The binder covers a mostly helical patch on the peptidase subunit of the ATP-dependent protease HslVU (ClpYQ) from Pseudomonadota, a surface of nonpolar side chains accompanied by a few charged ones.

Target sequence: MTVIAWDGRTLAADKRSINSGLARTVTKIYRVGDSVVAIAGNLDQGLLMVEWVRNGCNPETFPGSQRDKDDWATVVVADANGVRSYERTPYPIAVEDKFWAAGSGRDFALAAMHLGKSAIEAVQVACVFQSDCGNGCDSYEI

Starting minibinder, 67 residues: MSARKMRTHMAIVILTVLAYELGADRLRFQIAALYDEVKYNPAVTDEEADQFAQQIRDMLADWKRHN

In silico complex, binder last:
């Protein structure tokens, strides 16, 4: 129910959250110090992970270490040092690709970027075609 | 998903983005349904997936002839 896009410069995300068939506009991308942090997956878990990033990414306080498969989120952190994702553990997976995407809308966003679109445009394309993505786009440049 | 079906899935994604570029938005729901079948329905064979991709190509070709 999310699309995140990274084009090597900009991190962008959609703004739709669906709960029991009800769509709401939410924020999925945050500035955290000198970093930008985006959430795909479970938003409640993702918000805990954003706070965890704000507090320094200490492995001992990772909020998702005991979560089962349905309560987890992908959290992407972008800053001057690079791009990395956190999922079920406190240890990051580096994002080395120039074009990267996550969430239910990722196929459309990735294809759009490979055809020359920006991350913002890629999110907009995904929102046209993924019914569970939409409600606008937020973005930050690194 | 088989390697053949994955390649066909990615072709459908590219065709969908091209439909967007061409302003062929009225095809949105038809393309989305075929995309969902290839991605999520394991009963769809490689041959059926190729037929779905060809249907999308035909729809875009027809749209271009009339627009």
């Amino acid at each position: 129910m999310t699309v995140i896009a990274w084009d090597g410069r900009t991190l962008a995300a959609d703004k739709r959250s669906i709960n029991s068939g009800l769509a709401r506009t939410v924020t999925k991308i945050y500035r955290v110090g000198d970093s930008v942090v985006a959430i795909a997956g479970n938003l409640d878990q993702g918000l805990l992970m954003v706070e965890w990033v704000r507090n320094g990414c200490n492995p001992e306080t990772f909020p998702g270490s005991q979560r089962d498969k349905d309560d987890w989120a992908t959290v992407v952190v972008a800053d001057a040092n690079g791009v990395r994702s956190y999922e079920r553990t406190p240890y990051p997976i580096a994002v080395e690709d120039k074009f990267w995407a996550a969430g239910s809308g990722r196929d459309f966003a990735l294809a759009a970027m490979h055809l020359g679109k920006s991350a913002i445009e890629a999110v907009q394309v995904a929102c046209v075609f993924q019914s569970d993505c939409g409600n606008g786009c937020d973005s930050y440049e690194i | 998903m088989s390697a053949r079906k994955m390649r066909t899935h990615m072709a459908i994604v590219i065709l969908t983005v091209l439909a967007y570029e061409l302003g062929a938005d009225r095809l949105r729901f038809q393309i989305a349904a075929l995309y969902d079948e290839v991605k999520y329905n394991p009963a769809v064979t490689d041959e059926e997936a190729d037929q779905f991709a060809q249907q999308i190509r035909d729809m875009l070709a027809d749209w271009k002839r009339h627009n």

The nonpolar part of the target patch consists of Phe108, Leu110, Ala111, Ala112, Leu115, Val125, Val128 and Phe129. Its charges come from Asp107, in a helix, and Lys117, in a loop. The binder meets this surface with its first and second helices. All structures and binding effects described here are computed predictions, and none has been measured.

The mutants form a ranked series. Each is made from, and compared with, the best design so far, called the reference, which at first is the starting design. Replacements are always in the binder, and residues numbered above 100 always belong to the target.

Q: What does His9→Phe, in the first helix, do to the design?

A: The mutant scores below the reference. His9 forms a hydrogen bond with the target's Asp107, and a phenyl ring has no polar group to offer that carboxylate. Losing the bond may be the cause, but the mutant cannot be placed reliably on the target, so its contacts are unknown. His9 stays.

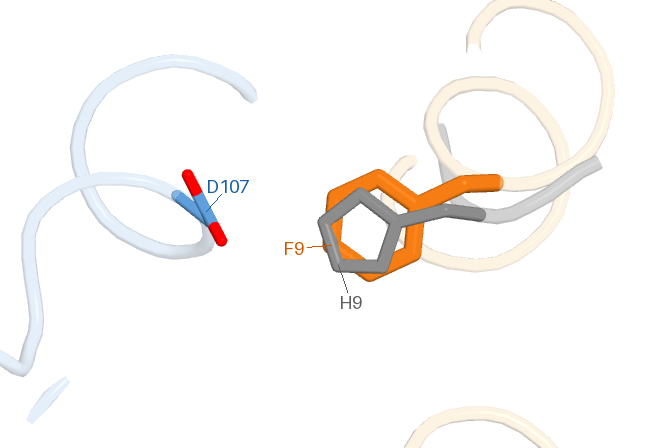
His9→Phe beside target Asp107, with the old side chain in gray, the new one in orange and the target's residues in blue. The close-ups each come from a single predicted structure, whose polar contacts are dashed; some don't hold up in repeat predictions, and the text doesn't count them.

Q: How does Ile14→Tyr/Glu21→Pro/Tyr35→Gln compare with the reference?

A: The predicted effect is negative, and the replacements are dropped. In the reference's first helix, Ile14 grazes target Leu115 and Glu21 forms a salt bridge with Lys117, while Tyr35 in the second helix rests against Phe108. No dependable bound structure emerges for the mutant. Proline tends to disrupt helices and cannot keep the salt bridge, which makes it a suspect, but any of the three changes could be responsible.

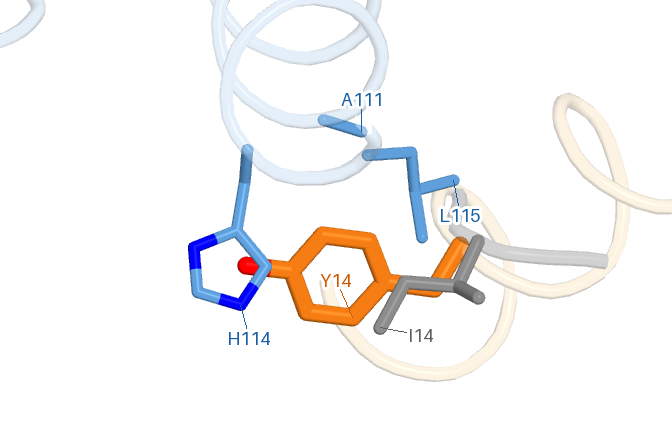
Ile14→Tyr with target Ala111, His114 and Leu115.

Q: What follows from Ala32→Lys, in the second helix?

A: This mutant scores far above the reference and takes its place. Ala32 has no consistent contact with the target, whereas Lys32 reaches Phe108, Phe129 and Gln130. Lysine carries its charge at the end of a long hydrocarbon stem that can lie against aromatic rings. Since no salt bridge appears, the benefit probably comes from that reach.

The first helix adjusts too. Val17 gains target Ala111 and Tyr20 gains Lys117 and Gln124, while Val13 leaves Phe108 and Tyr20 leaves Phe129.

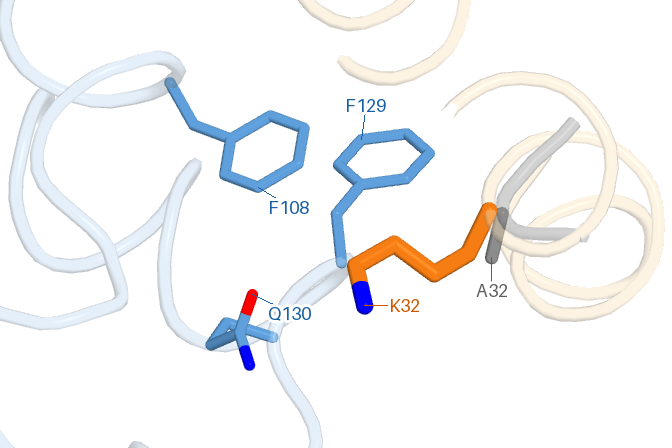
Ala32→Lys with target Phe108, Phe129 and Gln130.

Q: With Lys32 in place, what is the effect of Arg28→Ala, a turn away on the same helix?

A: It scores below the reference, so Arg28 is retained. Arginine lies against target Val128 and Phe129, and alanine keeps only Phe129. Tyr20 also loses Lys117, Gln124 and Val125, although Val13 gains Phe108, Ile14 gains Ala111 and Val17 gains Val125. In this setting, the new contacts apparently fail to make up for the lost ones.

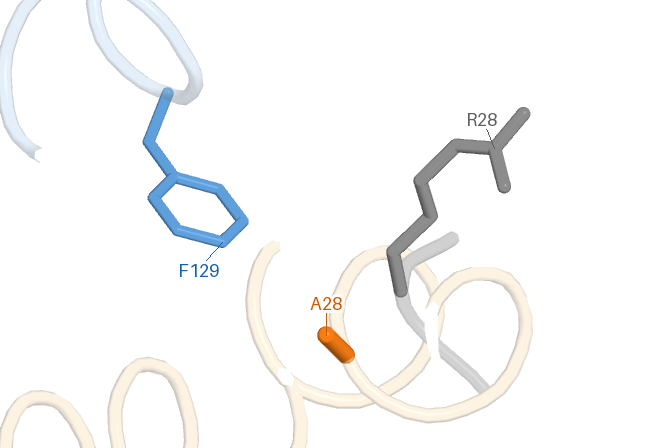
Arg28→Ala near target Phe129, with the old binder laid onto the new pose.

Q: Where does Leu18→Glu/Glu21→Leu/Phe52→Leu rank?

A: It scores far below the reference and is set aside. In the first helix, Leu21 gives up the salt bridge with target Lys117 but lies against both that residue and Leu115. Leu18 has no regular target partner, and the glutamate replacing it just brushes Leu115. Position 52, in the third helix, stays off the target with either side chain. A charge beside a nonpolar surface could be costly, as could altered packing within the binder, but this mutant does not separate the three replacements.

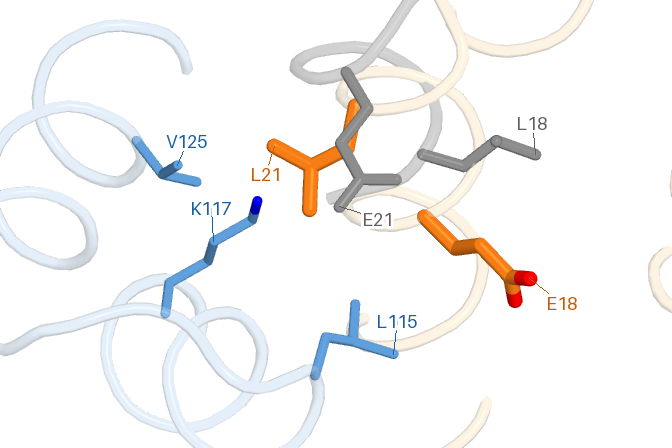
Glu21→Leu and Leu18→Glu with target Leu115, Lys117 and Val125.

Q: What happens with His9→Asn/Tyr20→Ala/Lys39→Arg?

A: The predicted effect is strongly negative, and the reference stands. His9 and the second helix's Lys39 normally engage target Asp107, through a hydrogen bond and a salt bridge respectively. Tyr20 spreads over Lys117, Gln124, Val125 and Val128, an area alanine could hardly cover. The mutant thus alters both polar and nonpolar parts of the interface. Its position on the target is too uncertain to show which change matters most.

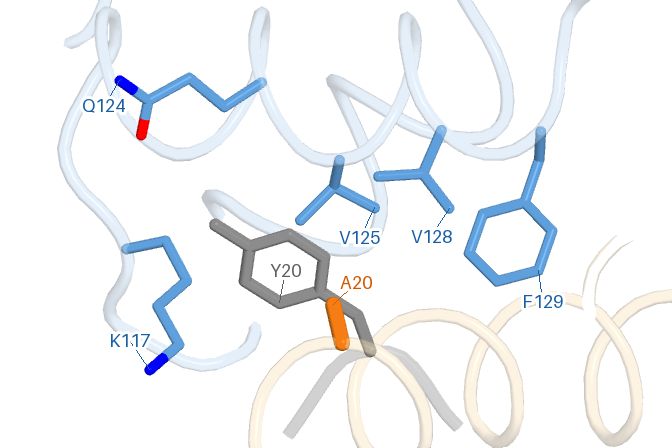
Tyr20→Ala with target Lys117, Gln124, Val125, Val128 and Phe129.

Q: How does the design respond to Thr16→Phe, in the first helix?

A: It scores far below the reference, and Thr16 stays. Threonine sits against the rings of target Phe108 and Phe129. Another ring might seem a natural partner for them, yet the mutant yields no trustworthy bound arrangement. A likely explanation is that the space cannot take such a broad, rigid side chain.

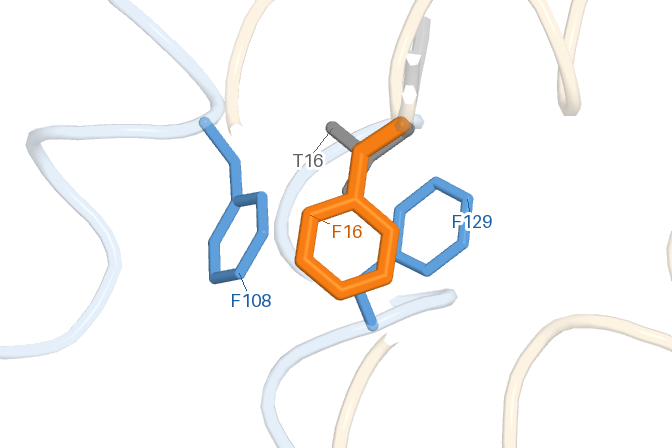
Thr16→Phe with target Phe108 and Phe129.

Q: What does Lys39→Arg do on its own?

A: The predicted effect is large and negative, so Lys39 is kept. Arginine preserves the salt bridge with target Asp107, but it brings its positive charge close to target Arg106. Elsewhere, Tyr20 loses Lys117. Repulsion between the arginines is a plausible cause, a reminder that even a replacement that conserves charge can move that charge into different surroundings.

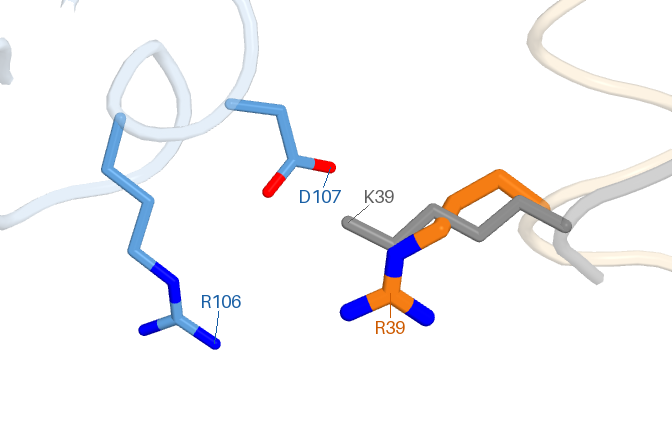
Lys39→Arg with target Arg106 and Asp107.

Q: How does Glu21→Leu/Arg28→Ala/Ile56→Gly fare?

A: It scores above the reference, and all three replacements are carried forward. Leu21 exchanges the salt bridge for nonpolar contact with target Leu115 while still touching Lys117. Ala28 keeps Phe129 and loses Val128. Position 56, in the third helix, has no stable target contact before or after. Meanwhile Val13 gains Phe108 and Ile14 gains Ala111 and Leu115, as Thr16 leaves Phe108 and Tyr20 leaves Lys117 and Gln124.

The first helix may now sit better on the nonpolar patch, but no single replacement can take the credit. Arg28→Ala alone has a negative predicted effect, and Glu21→Leu also occurs in a mutant that scores far below its reference, so context seems to matter.

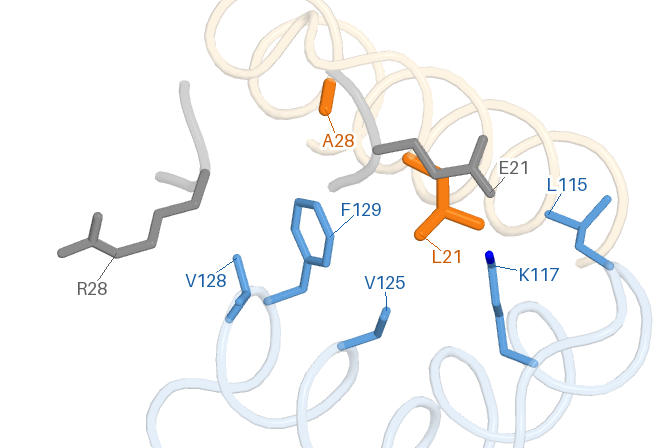
Glu21→Leu and Arg28→Ala with target Leu115, Lys117, Val125, Val128 and Phe129.

Q: What is the result of Tyr35→Ala, in the second helix?

A: The predicted effect is positive, and this mutant becomes the reference. Before the change, Tyr35 donates a hydrogen bond to target Asp107 and leans on Phe108. Ala35 does neither, and the hydrogen bond from His9 to Asp107 disappears too. In return, Met10 in the first helix settles against Leu110 and Ala111. The local losses do not explain the improvement, though removing the ring may let the binder sit in a way that brings Met10 into play.

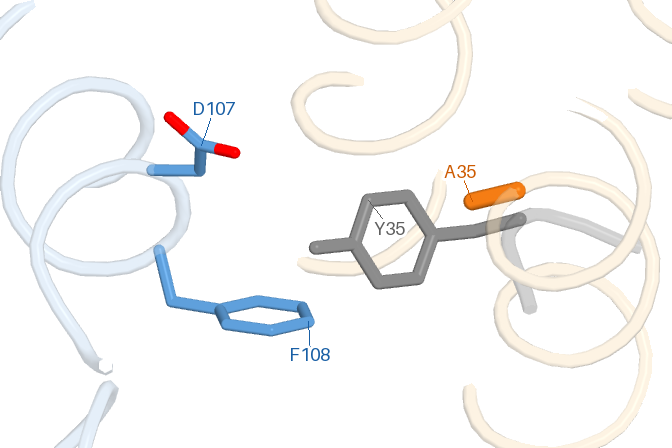
Tyr35→Ala with target Asp107 and Phe108.

Q: Where does Ile12→Leu, in the first helix, leave the design?

A: It scores about level with the reference, which keeps Ile12. Neither side chain makes lasting contact with the target, and the two are alike in size and nonpolar character, so the interface probably has little to respond to.

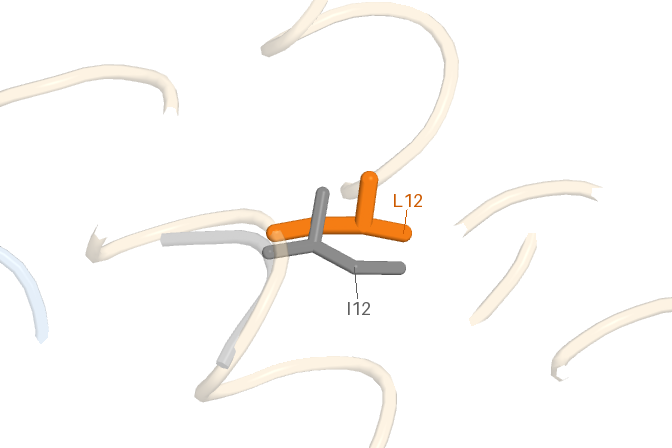
Ile12→Leu, with no target residue close enough to be drawn.

Q: What comes of Thr16→Asp/Tyr20→Phe/Phe29→Tyr?

A: The mutant scores far below the reference and is discarded. All three original residues touch target Phe129. Tyr20 also covers Val125 and Val128, and Phe29, in the second helix, shares Val128. Aspartate would bring a charge into this nonpolar cluster, while the other changes remove one hydroxyl group and add another. Burying the charge is a plausible penalty, but the mutant has no reliable modelled placement and the changes are not tested separately.

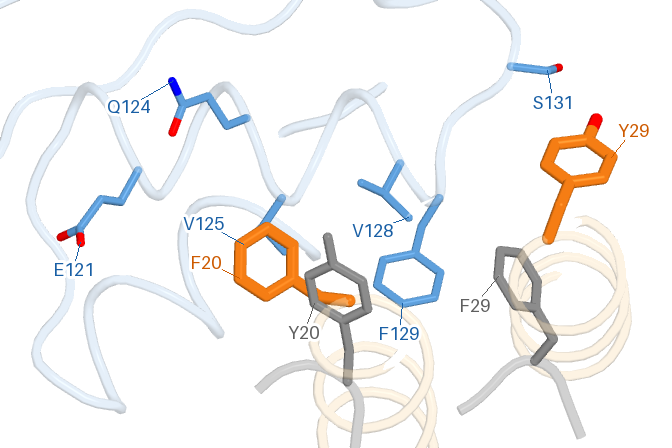
Tyr20→Phe and Phe29→Tyr, with the mutant laid onto the earlier design's pose, near target Glu121, Gln124, Val125, Val128, Phe129 and Ser131.

Q: How does Val17→Tyr, in the first helix, compare?

A: Its predicted effect is strongly negative, and Val17 remains. Valine occupies the middle of the patch, among target Phe108, Ala111, Ala112, Leu115 and Val125. Tyrosine extends to Lys117 but loses Phe108 and Ala111. Although Thr16 regains Phe108, Met10 comes away from Leu110 and Ala111, and Ile14 also loses Ala111. This pattern suggests that the large ring props the helix away from a surface that valine fits closely.

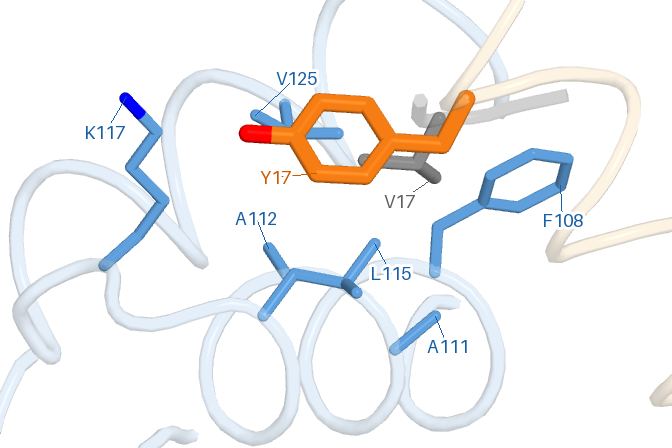
Val17→Tyr with target Phe108, Ala111, Ala112, Leu115, Lys117 and Val125.

Q: What about Tyr20→Val, a turn farther along?

A: This mutant scores far below the reference, so Tyr20 is kept. The tyrosine lies across target Val125, Val128 and Phe129, and with valine the binder has no well-defined position on the target. Valine is probably too short to span those residues, and it is also a fairly poor helix former.

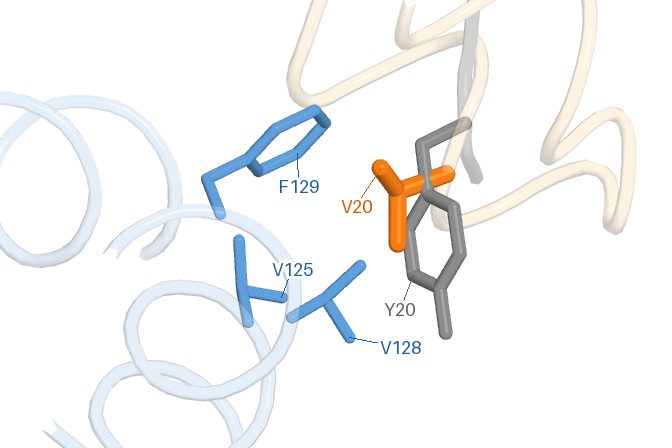
Tyr20→Val with target Val125, Val128 and Phe129.

Q: What effect does Thr16→Ile have?

A: The predicted effect is roughly neutral, and the reference is unchanged. Thr16 touches target Phe129, while isoleucine reaches Phe108 as well. Isoleucine branches near the backbone as threonine does, which may help it fit, but the added contact brings no clear advantage.

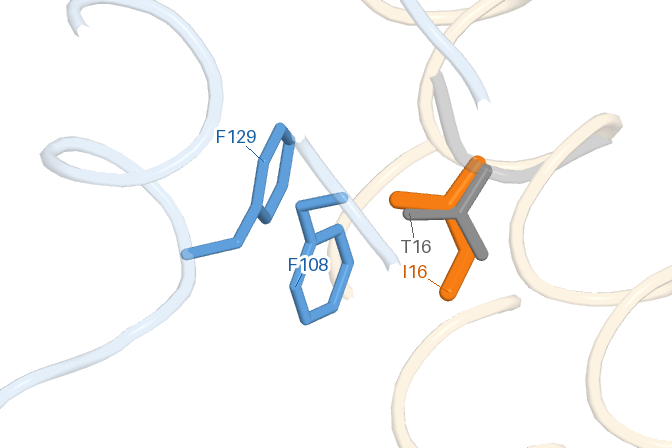
Thr16→Ile with target Phe108 and Phe129.

Q: How does Thr16→Met rank?

A: It scores about the same as the reference, and Thr16 is retained. Methionine touches both target Phe108 and Phe129, while Ile14 gains His114 and Val13 loses Asp107. Its flexible chain can presumably adapt to a space where the rigid phenylalanine, tried in an earlier reference, cannot.

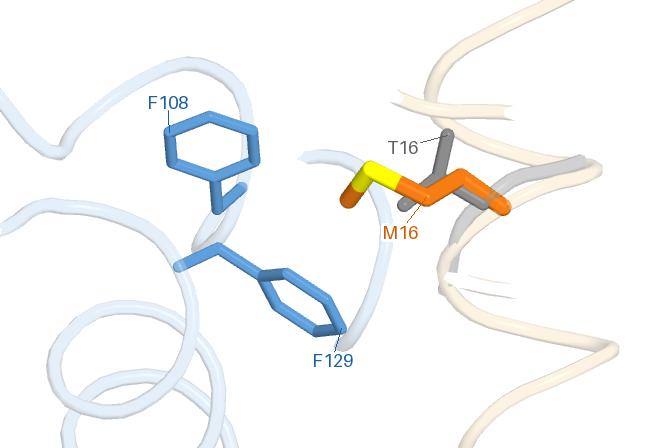
Thr16→Met with target Phe108 and Phe129.

The best design of the series carries Glu21→Leu/Arg28→Ala/Ala32→Lys/Tyr35→Ala/Ile56→Gly. It scores far above the starting design, and its interface is predicted with confidence.

Final sequence: MSARKMRTHMAIVILTVLAYLLGADRLAFQIKALADEVKYNPAVTDEEADQFAQQGRDMLADWKRHN

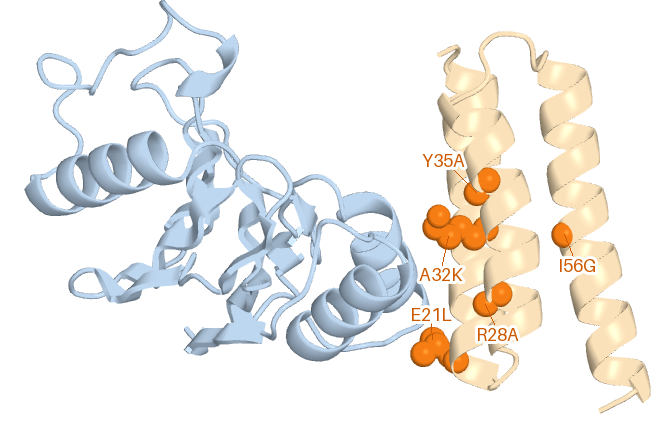
The whole final complex, with the target in pale blue, the binder in pale orange and the side chains that differ from the start as orange spheres.

Against this target, the predictions favor a first helix that presents a closely fitting, largely nonpolar face, made of Met10, Val13, Ile14, Val17, Tyr20 and Leu21. Position 17 suits a compact side chain over target Ala111 and Ala112, and position 20 suits a large aromatic one across Val125, Val128 and Phe129. Position 16 accepts threonine, isoleucine or methionine about equally.

On the second helix, they favor the long side chain of Lys32 against target Phe108 and Phe129, and a small residue at position 35. Phe29 adds contact with Val128 and Phe129. Beside target Asp107, the preferred binder residues are His9 and Lys39. Leu21, Ala28 and Gly56 are supported only as a set.

The predictions argue against phenylalanine at 9 or 16, tyrosine at 17, a short side chain at 20, and arginine at 39, where target Arg106 is close. Acidic residues at 16 or 18 and proline at 21 also call for caution, although each appears only alongside other replacements.